The target is the type IV secretion protein Rhs from Pseudomonadota, possibly a single domain of it.

Target sequence: MPRALFLLCLLLAGLPVQAEQRHYDDSGRYLGRTDDDGRAYDSSGRYTGRTDADGRQYDASGRYTGRTDDDGRRYDDSGRYVGRQDQDGRHYDDSGRYQGRTDPDGRHYDASGRYDGRSDD

Starting nanobody, numbered sequentially along the chain: QVQLVESGGGLVQPGGSLRLSCAASGFFSSSSRMNWVRQPPGKGLEWVSGINGDGSYTTYADSVEGRFTIIRDNDKKMVYLQMTSLKTEDTAVYYCAKDYPGSWGFGPGLFSASSEGQGTQVTVSS

Here is the predicted structure of the unmutated complex.
Amino acid sequence: MPRALFLLCLLLAGLPVQAEQRHYDDSGRYLGRTDDDGRAYDSSGRYTGRTDADGRQYDASGRYTGRTDDDGRRYDDSGRYVGRQDQDGRHYDDSGRYQGRTDPDGRHYDASGRYDGRSDD
Amino acid sequence: QVQLVESGGGLVQPGGSLRLSCAASGFFSSSSRMNWVRQPPGKGLEWVSGINGDGSYTTYADSVEGRFTIIRDNDKKMVYLQMTSLKTEDTAVYYCAKDYPGSWGFGPGLFSASSEGQGTQVTVSS
């Protein structure tokens, strides 16, 4: 059985590392997609960046923009901590303030508990 | 649902200054990270700057660092981009965008919720 190499930047985050995900805002408007190579595309199909297997992130011009580690902690391009996502899909900013959550169905909610979009596989 | 309306663009000479505004209507969370992205003529979107929910942490693309300042006013539901020392390469349509929580772990501005907005045109030419 071949071992799938997961997109490691989101393994902890309750957002499944899968072949392709489509992302929608709270009104059901298509926002874009991510593919199994870690590439992201906007709603017009334009390439917007990627995340590699080590969790390093790059924009569409190939410029390093930061990384996410195996614990779901995210750092900007200067190595400054900017927040994290825990194993239950909860997001926190750099000061530990709750920012929202993603549930197992791929639904996203903001810090006030309002529906804020979804990601479908 | 939040709607974002950009304004403040215009025609300016190299070395000039402009301040762009982004007015949010509907729900606007002080916890949401906000960004400016731009689309130069004939090119794709590029991220310009981001600011966290309480405004305590700002980030900038290398091409604008030191010249642009992002600011937010959560009481007024406003985000601003103060631009100085403008160059012809800054010519673009500028959009503000809320970070999408489902993009956590992908980089800033990858899934802009305002990609259907009109943006505001900045033209820098002599």
């Amino acid at each position: 059985m071949p071992r799938a190499l997961f997109l490691l930047c989101l393994l902890l985050a309750g957002l499944p590392v899968q072949a392709e995900q489509r992302h929608y805002d709270d009104s059901g408007r298509y926002l874009g997609r991510t593919d199994d190579d870690g590439r992201a595309y906007d709603s017009s199909g334009r390439y917007t960046g990627r995340t590699d297997a080590d969790g390093r992130q790059y924009d569409a011009s190939g410029r390093y923009t930061g990384r996410t580690d195996d614990d779901g902690r995210r750092y900007d391009d200067s190595g400054r901590y900017v927040g994290r996502q825990d194993q239950d899909g909860r997001h926190y900013d750099d000061s530990g303030r709750y920012q929202g959550r993603t549930d197992p169905d791929g639904r996203h909610y903001d810090a006030s508990g309002r529906y804020d979009g979804r990601s479908d596989d | 649902q939040v709607q974002l309306v950009e304004s403040g663009g215009g025609l300016v000479q190299p070395g000039g200054s402009l301040r762009l505004s982004c007015a949010a209507s509907g729900f606007f969370s002080s916890s949401s990270r906000m960004n400016w992205v731009r689309q130069p003529p004939g090119k794709g979107l590029e991220w310009v700057s981001g600011i966290n929910g309480d405004g305590s942490y700002t980030t900038y693309a290398d091409s604008v660092e030191g010249r642009f300042t992002i600011i937010r006013d959560n009481d007024k539901k406003m985000v601003y981009l103060q631009m100085t020392s403008l160059k012809t390469e800054d010519t673009a349509v500028y959009y503000c965008a809320k970070d999408y929580p489902g993009s956590w772990g992908f980089g800033p501005g990858l899934f802009s919720a305002s990609s259907e907005g009109q943006g505001t045109q900045v033209t820098v030419s002599s």

All structures and binding effects here are computed estimates that experiments would have to confirm.

If Y100F, P101F and S114V are made together, the nanobody is predicted to bind worse. In the starting CDR3, Tyr100 rests against the target's His23 and Leu31, and Pro101 against its Asp116, while framework Ser114 has no steady partner. The candidate cannot be placed reliably on the target, and no single swap can be blamed.

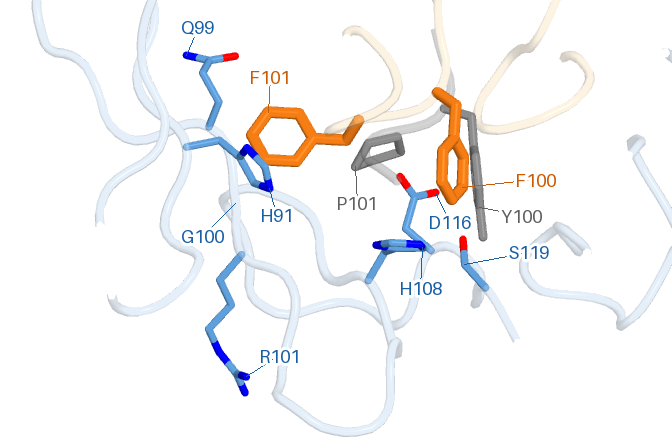
P101F and Y100F near target His91, His108 and Asp116, with old side chains gray, new ones orange and target residues blue. Each close-up shows one of several predicted models, with close polar atoms joined by dashes; the text counts only contacts that most of the models share.

Computed for S31T, S32D and S56G: weaker binding. Ser31 in CDR1 grazes the target's Gln99 and Ala111, whereas its neighbor Ser32 and CDR2's Ser56 make no lasting contact. The candidate has no dependable pose from which to read a cause.

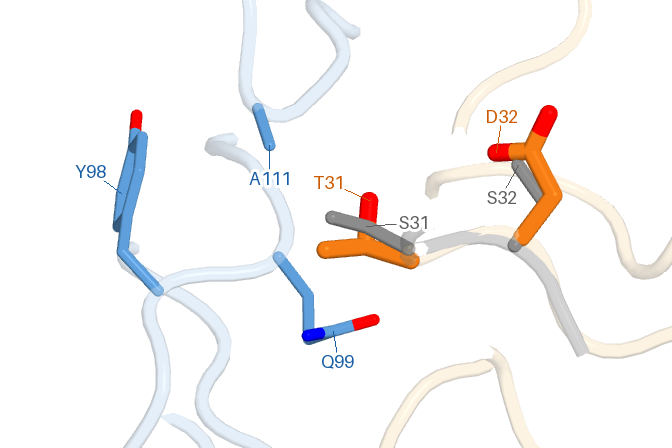
S31T and S32D laid onto the earlier pose, near target Tyr98, Gln99 and Ala111.

S31M, applied alone, yields a looser predicted binder, again with an uncertain pose. The spot beside target Gln99 and Ala111 may suit a small polar serine better than a long, greasy methionine. The starting design remains the baseline.

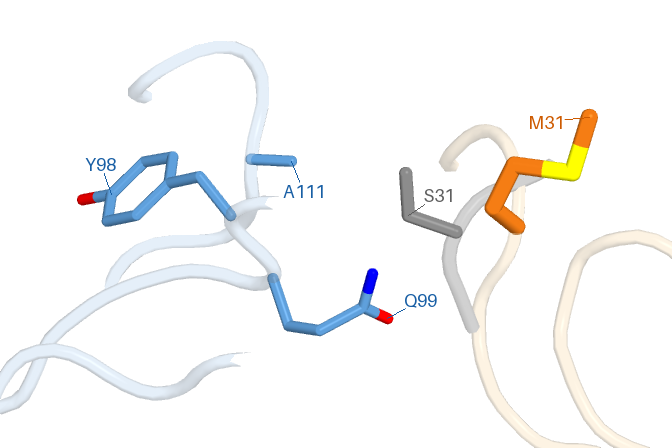
S31M laid onto the earlier pose, near target Tyr98, Gln99 and Ala111.

With L110S, the nanobody is expected to bind better. Framework Leu110 only brushes the target's Ala40, and the serine has no steady contact at all. The pose shifts, so removing a bulky side chain may let the binder settle differently, though the local contacts do not explain the gain. L110S joins the baseline.

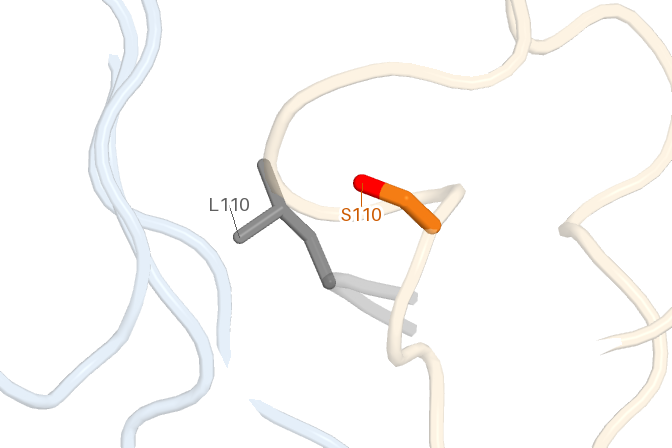
L110S with the old binder laid onto the new pose and no target residue close enough to draw.

The computed result for G102S is far weaker binding. Gly102 in CDR3 lies lightly against the target's His91, Thr102 and His108, and with serine no reliable pose emerges. Glycine takes little room and permits unusual backbone angles, either of which this loop may need.

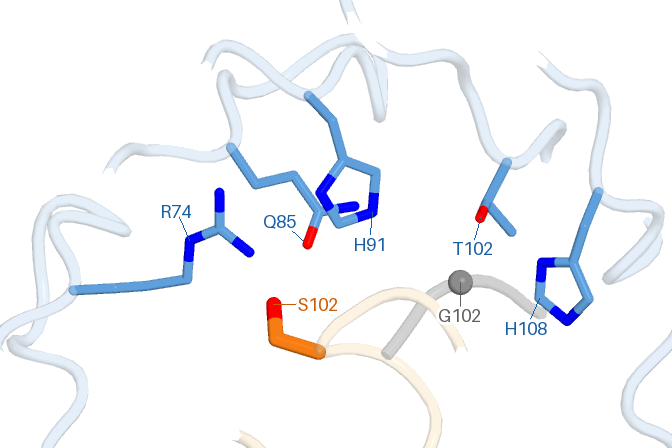
G102S laid onto the earlier pose, near target His91, Thr102 and His108.

S31W, F106M and F111I, applied to the baseline, yield a far looser binder in the predictions. Beforehand, framework Phe106 sits against target Val82, Phe111 against target Thr48, and Ser31 skims target Gln99, Asp110 and Ala111. The new pose is uncertain. Losing two aromatic rings could be costly, as could crowding position 31, but the effects cannot be separated.

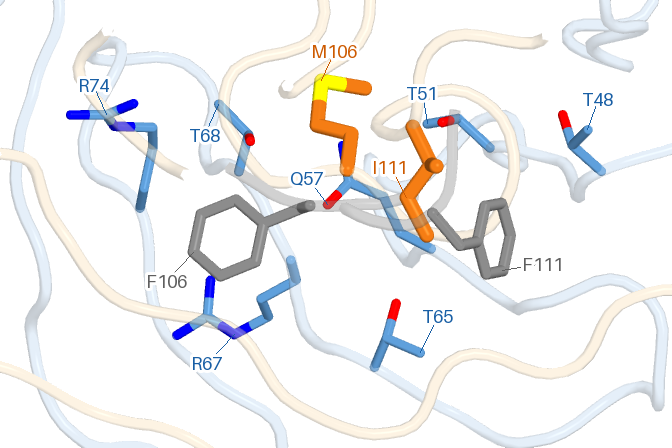
F106M and F111I laid onto the earlier pose, near target Thr48, Gln57, Thr65 and Arg74.

If Y57R, P108N and F111G are made, the nanobody is predicted to bind about equally well. Tyr57 in CDR2 hydrogen-bonds to target Asp76 and leans on Arg80 and Val82. Arginine instead forms salt bridges with target Asp76 and Asp94, but brings its charge close to Arg80. In the framework, Asn108 and Gly111 make only glancing contacts. As the pose shifts, binder Val2 and Tyr95 gain hydrogen bonds to target Arg29 and Arg46, while binder Trp104 leaves target Arg74. Gains and losses may cancel, and the baseline stays.

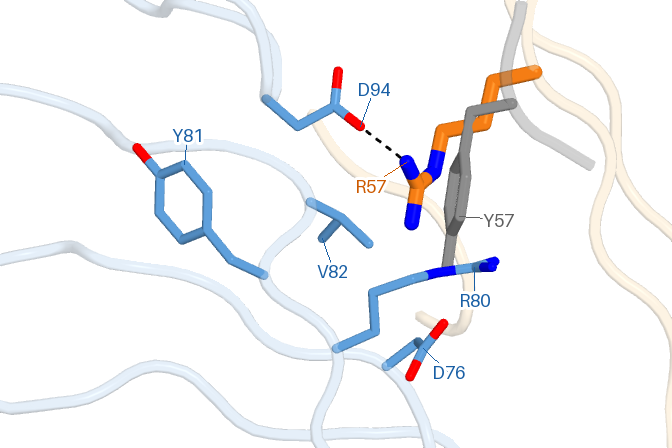
Y57R with target Asp76, Arg80, Val82 and Asp94.

Computed for S29D: weaker binding to the target. Ser29 in CDR1 just reaches the target's Asp110, so an aspartate would put two negative charges side by side. Repulsion is plausible, although there is no trustworthy pose to confirm it.

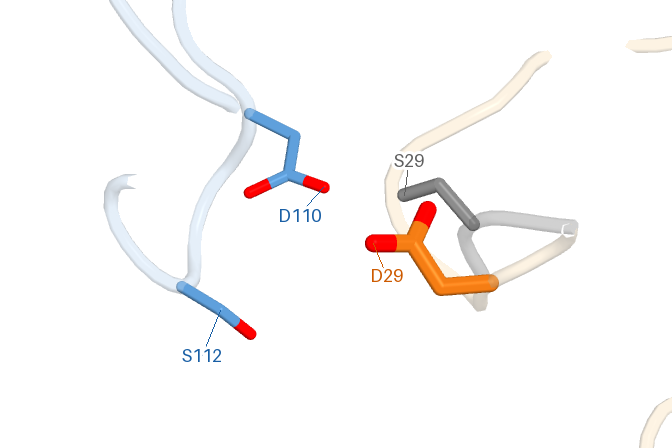
S29D laid onto the earlier pose, near target Asp110 and Ser112.

Applying Y57F, P101F and S114V yields a tighter predicted binder. Without its hydroxyl, residue 57 gives up the hydrogen bond to target Asp76, but keeps Arg80 and Val82 and adds Asp94. Pro101 lies against target Leu31, His108, Asp116 and Gly117, whereas Phe101 meets His23 and His108 and makes a backbone hydrogen bond to His91. Val114 grazes target Asp42, Arg46 and Thr48. The pose shifts, bringing binder Gln1 and Val2 onto target Arg29 while binder Tyr100, Trp104 and Phe111 lose some packing.

All three swaps enter the baseline and share the credit. P101F and S114V fared worse earlier, alongside Y100F and without L110S or Y57F, which shows why a group's result should not be assigned to each member.

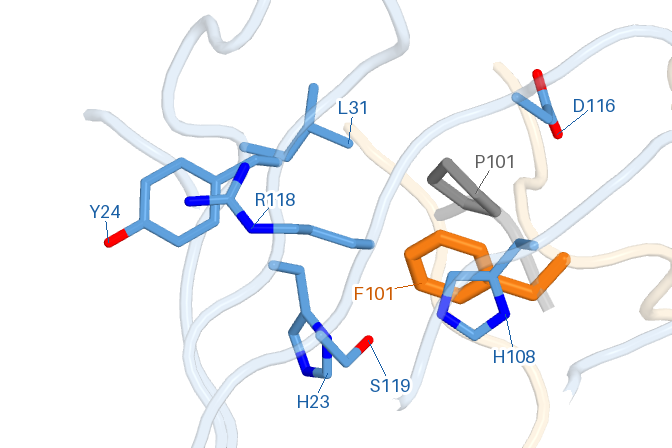
P101F with target His23, Leu31, His108 and Asp116.

If F106S is made, binding is expected to worsen. Framework Phe106 makes a backbone hydrogen bond to target Thr65, while serine merely brushes target Gln57 and Arg74. Serine has the same backbone atoms, so the ring may help hold this stretch of chain in position.

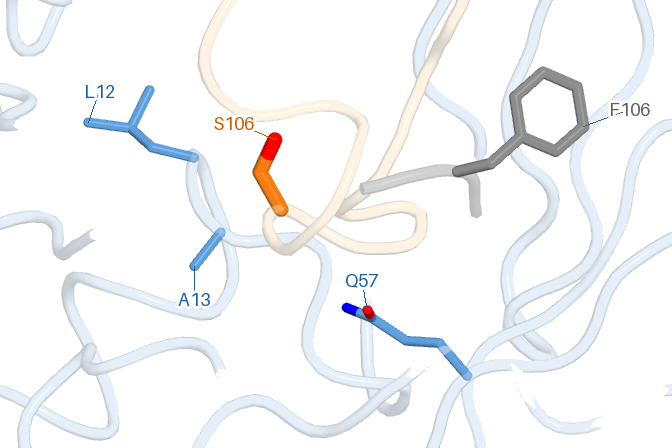
F106S with the old binder laid onto the new pose, near target Leu12, Ala13 and Gln57.

Predicted for F57Y, Y100H and G109N: much weaker binding. Of its target partners Arg80, Val82 and Asp94, residue 57 keeps only Val82. His100 retains target Leu31 but loses Asp25, and framework residue 109 keeps just a faint touch on target Gln57. The shifted pose also breaks backbone hydrogen bonds from binder Leu45 and Trp47 to target Ser61 and Asp59. The losses are widespread and cannot be traced to one swap.

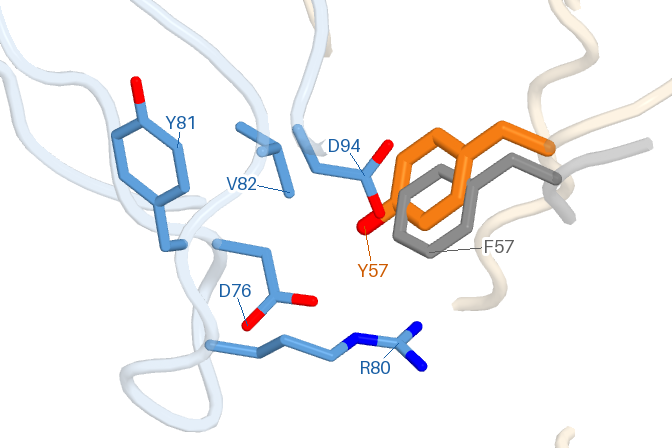
F57Y with target Asp76, Arg80, Val82 and Asp94.

R33W, applied to the baseline, yields a far tighter modelled binder. Arg33 in CDR1 has no steady partner, but tryptophan settles against the target's Val82, which binder Trp104 now leaves. A broad ring suits valine's nonpolar surface, and shedding a positive charge may help on this arginine-rich target. Binder Ser29 also gains a hydrogen bond to target Asp110, Ser31 to the backbone of target Ala111, and the Leu45 backbone to target Ser61. R33W is carried forward.

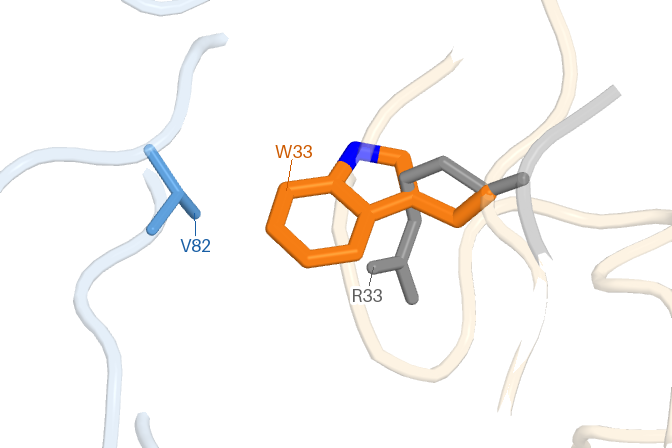
R33W with target Val82.

If G107W is made, the nanobody is predicted to bind less well. Framework Gly107 skims the target's Gln57 and Arg74. Tryptophan finds a contact on target Thr65, but binder Trp33 comes off Val82, suggesting that the added bulk costs a more valuable contact than it makes.

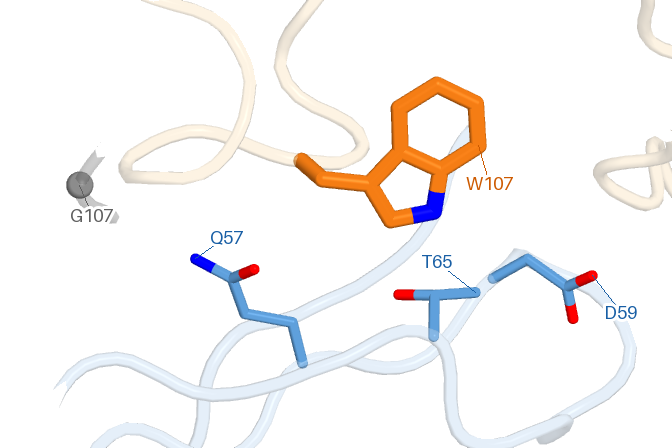
G107W with the old binder laid onto the new pose, near target Gln57, Asp59 and Thr65.

Computed for F27E: essentially unaltered binding. Phe27 in CDR1 lies along the target's Arg114. Glutamate might seem a natural partner for that arginine, yet it only grazes it and target Asp26, forming no salt bridge. Binder Phe106 gains a backbone hydrogen bond to target Thr65, while Ser29 loses its bond to target Asp110. The baseline keeps Phe27.

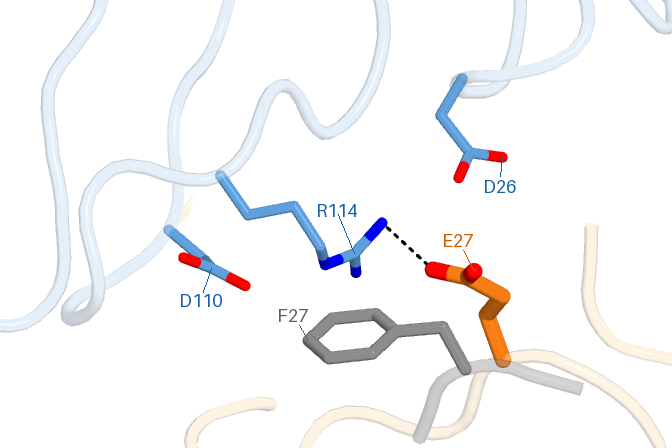
F27E with target Asp26, Asp110 and Arg114.

Applying W33M yields a much looser predicted binder. Methionine does not hold target Val82, the hydrogen bonds from binder Ser29 and Ser31 to target Asp110 and Ala111 disappear, and binder Trp47 leaves target Thr65. Since neither arginine nor methionine makes a steady contact here, tryptophan's size and rigid shape seem to matter beyond its hydrophobicity.

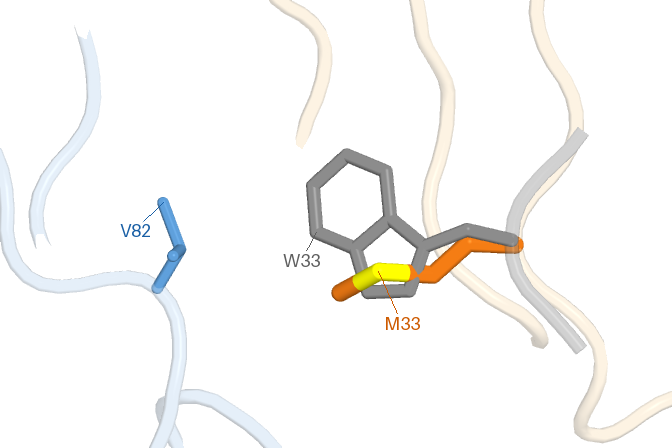
W33M with target Val82.

With S29I, the nanobody is expected to bind far worse. Isoleucine cannot make serine's hydrogen bond to target Asp110 and finds no other partner. That bond also vanished with F27E at no clear cost, so wider disruption probably contributes: binder Gln1, Phe27 and Ser31 lose their respective interactions with target Asp26, Arg114 and Ala111.

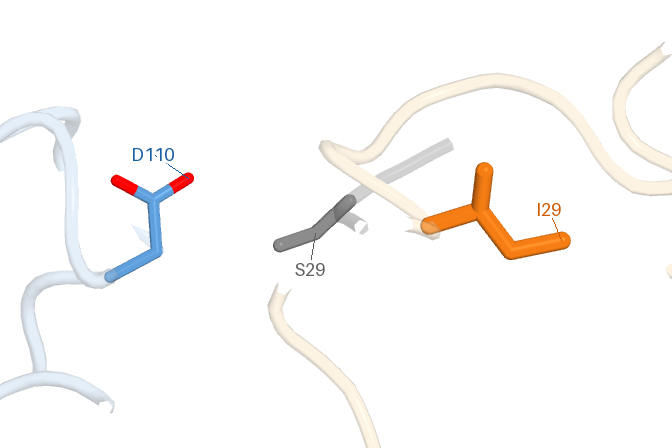
S29I with target Asp110.

The best design carries R33W, Y57F, P101F, L110S and S114V. It is predicted to bind far better than the start, with a confidently modelled interface.

Final sequence: QVQLVESGGGLVQPGGSLRLSCAASGFFSSSSWMNWVRQPPGKGLEWVSGINGDGSFTTYADSVEGRFTIIRDNDKKMVYLQMTSLKTEDTAVYYCAKDYFGSWGFGPGSFSAVSEGQGTQVTVSS

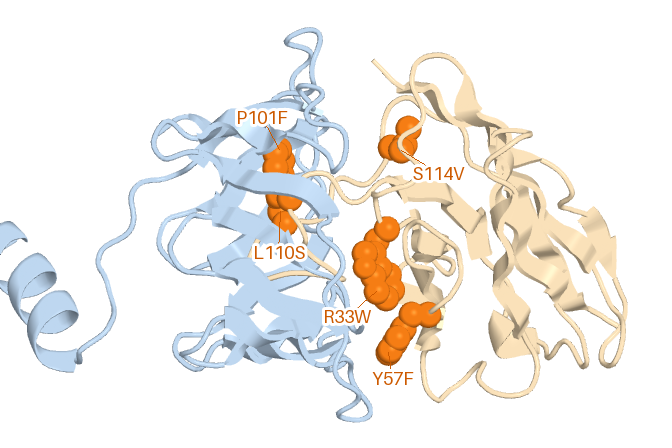
The final complex, with the target pale blue, the binder pale orange and side chains that differ from the start as orange spheres.

The predictions favor a binder that lays aromatic rings across this target's strands. The clearest case is Trp33 on target Val82, followed by Phe106, which ends up against target Gly83, Arg84 and His91. Phe57 beside target Arg80 and Val82, and Phe101 on target His108, fit the pattern, though they help as part of a group with Val114. Small residues are favored elsewhere in the binder: serines at 29 and 31 to hydrogen-bond with target Asp110 and Ala111, glycines at 102 and 107, and serine over leucine at 110.

The modelled interface also includes salt bridges from binder Asp54 and Lys98 to target Arg97 and Asp116, and backbone hydrogen bonds from framework Leu45 and Trp47 to target Asp59 through Ser61, although no swap tests these directly. The predictions argue against enlarging the small residues, placing an acid beside target Asp110, or trading the rings at binder positions 33 and 106 for smaller side chains.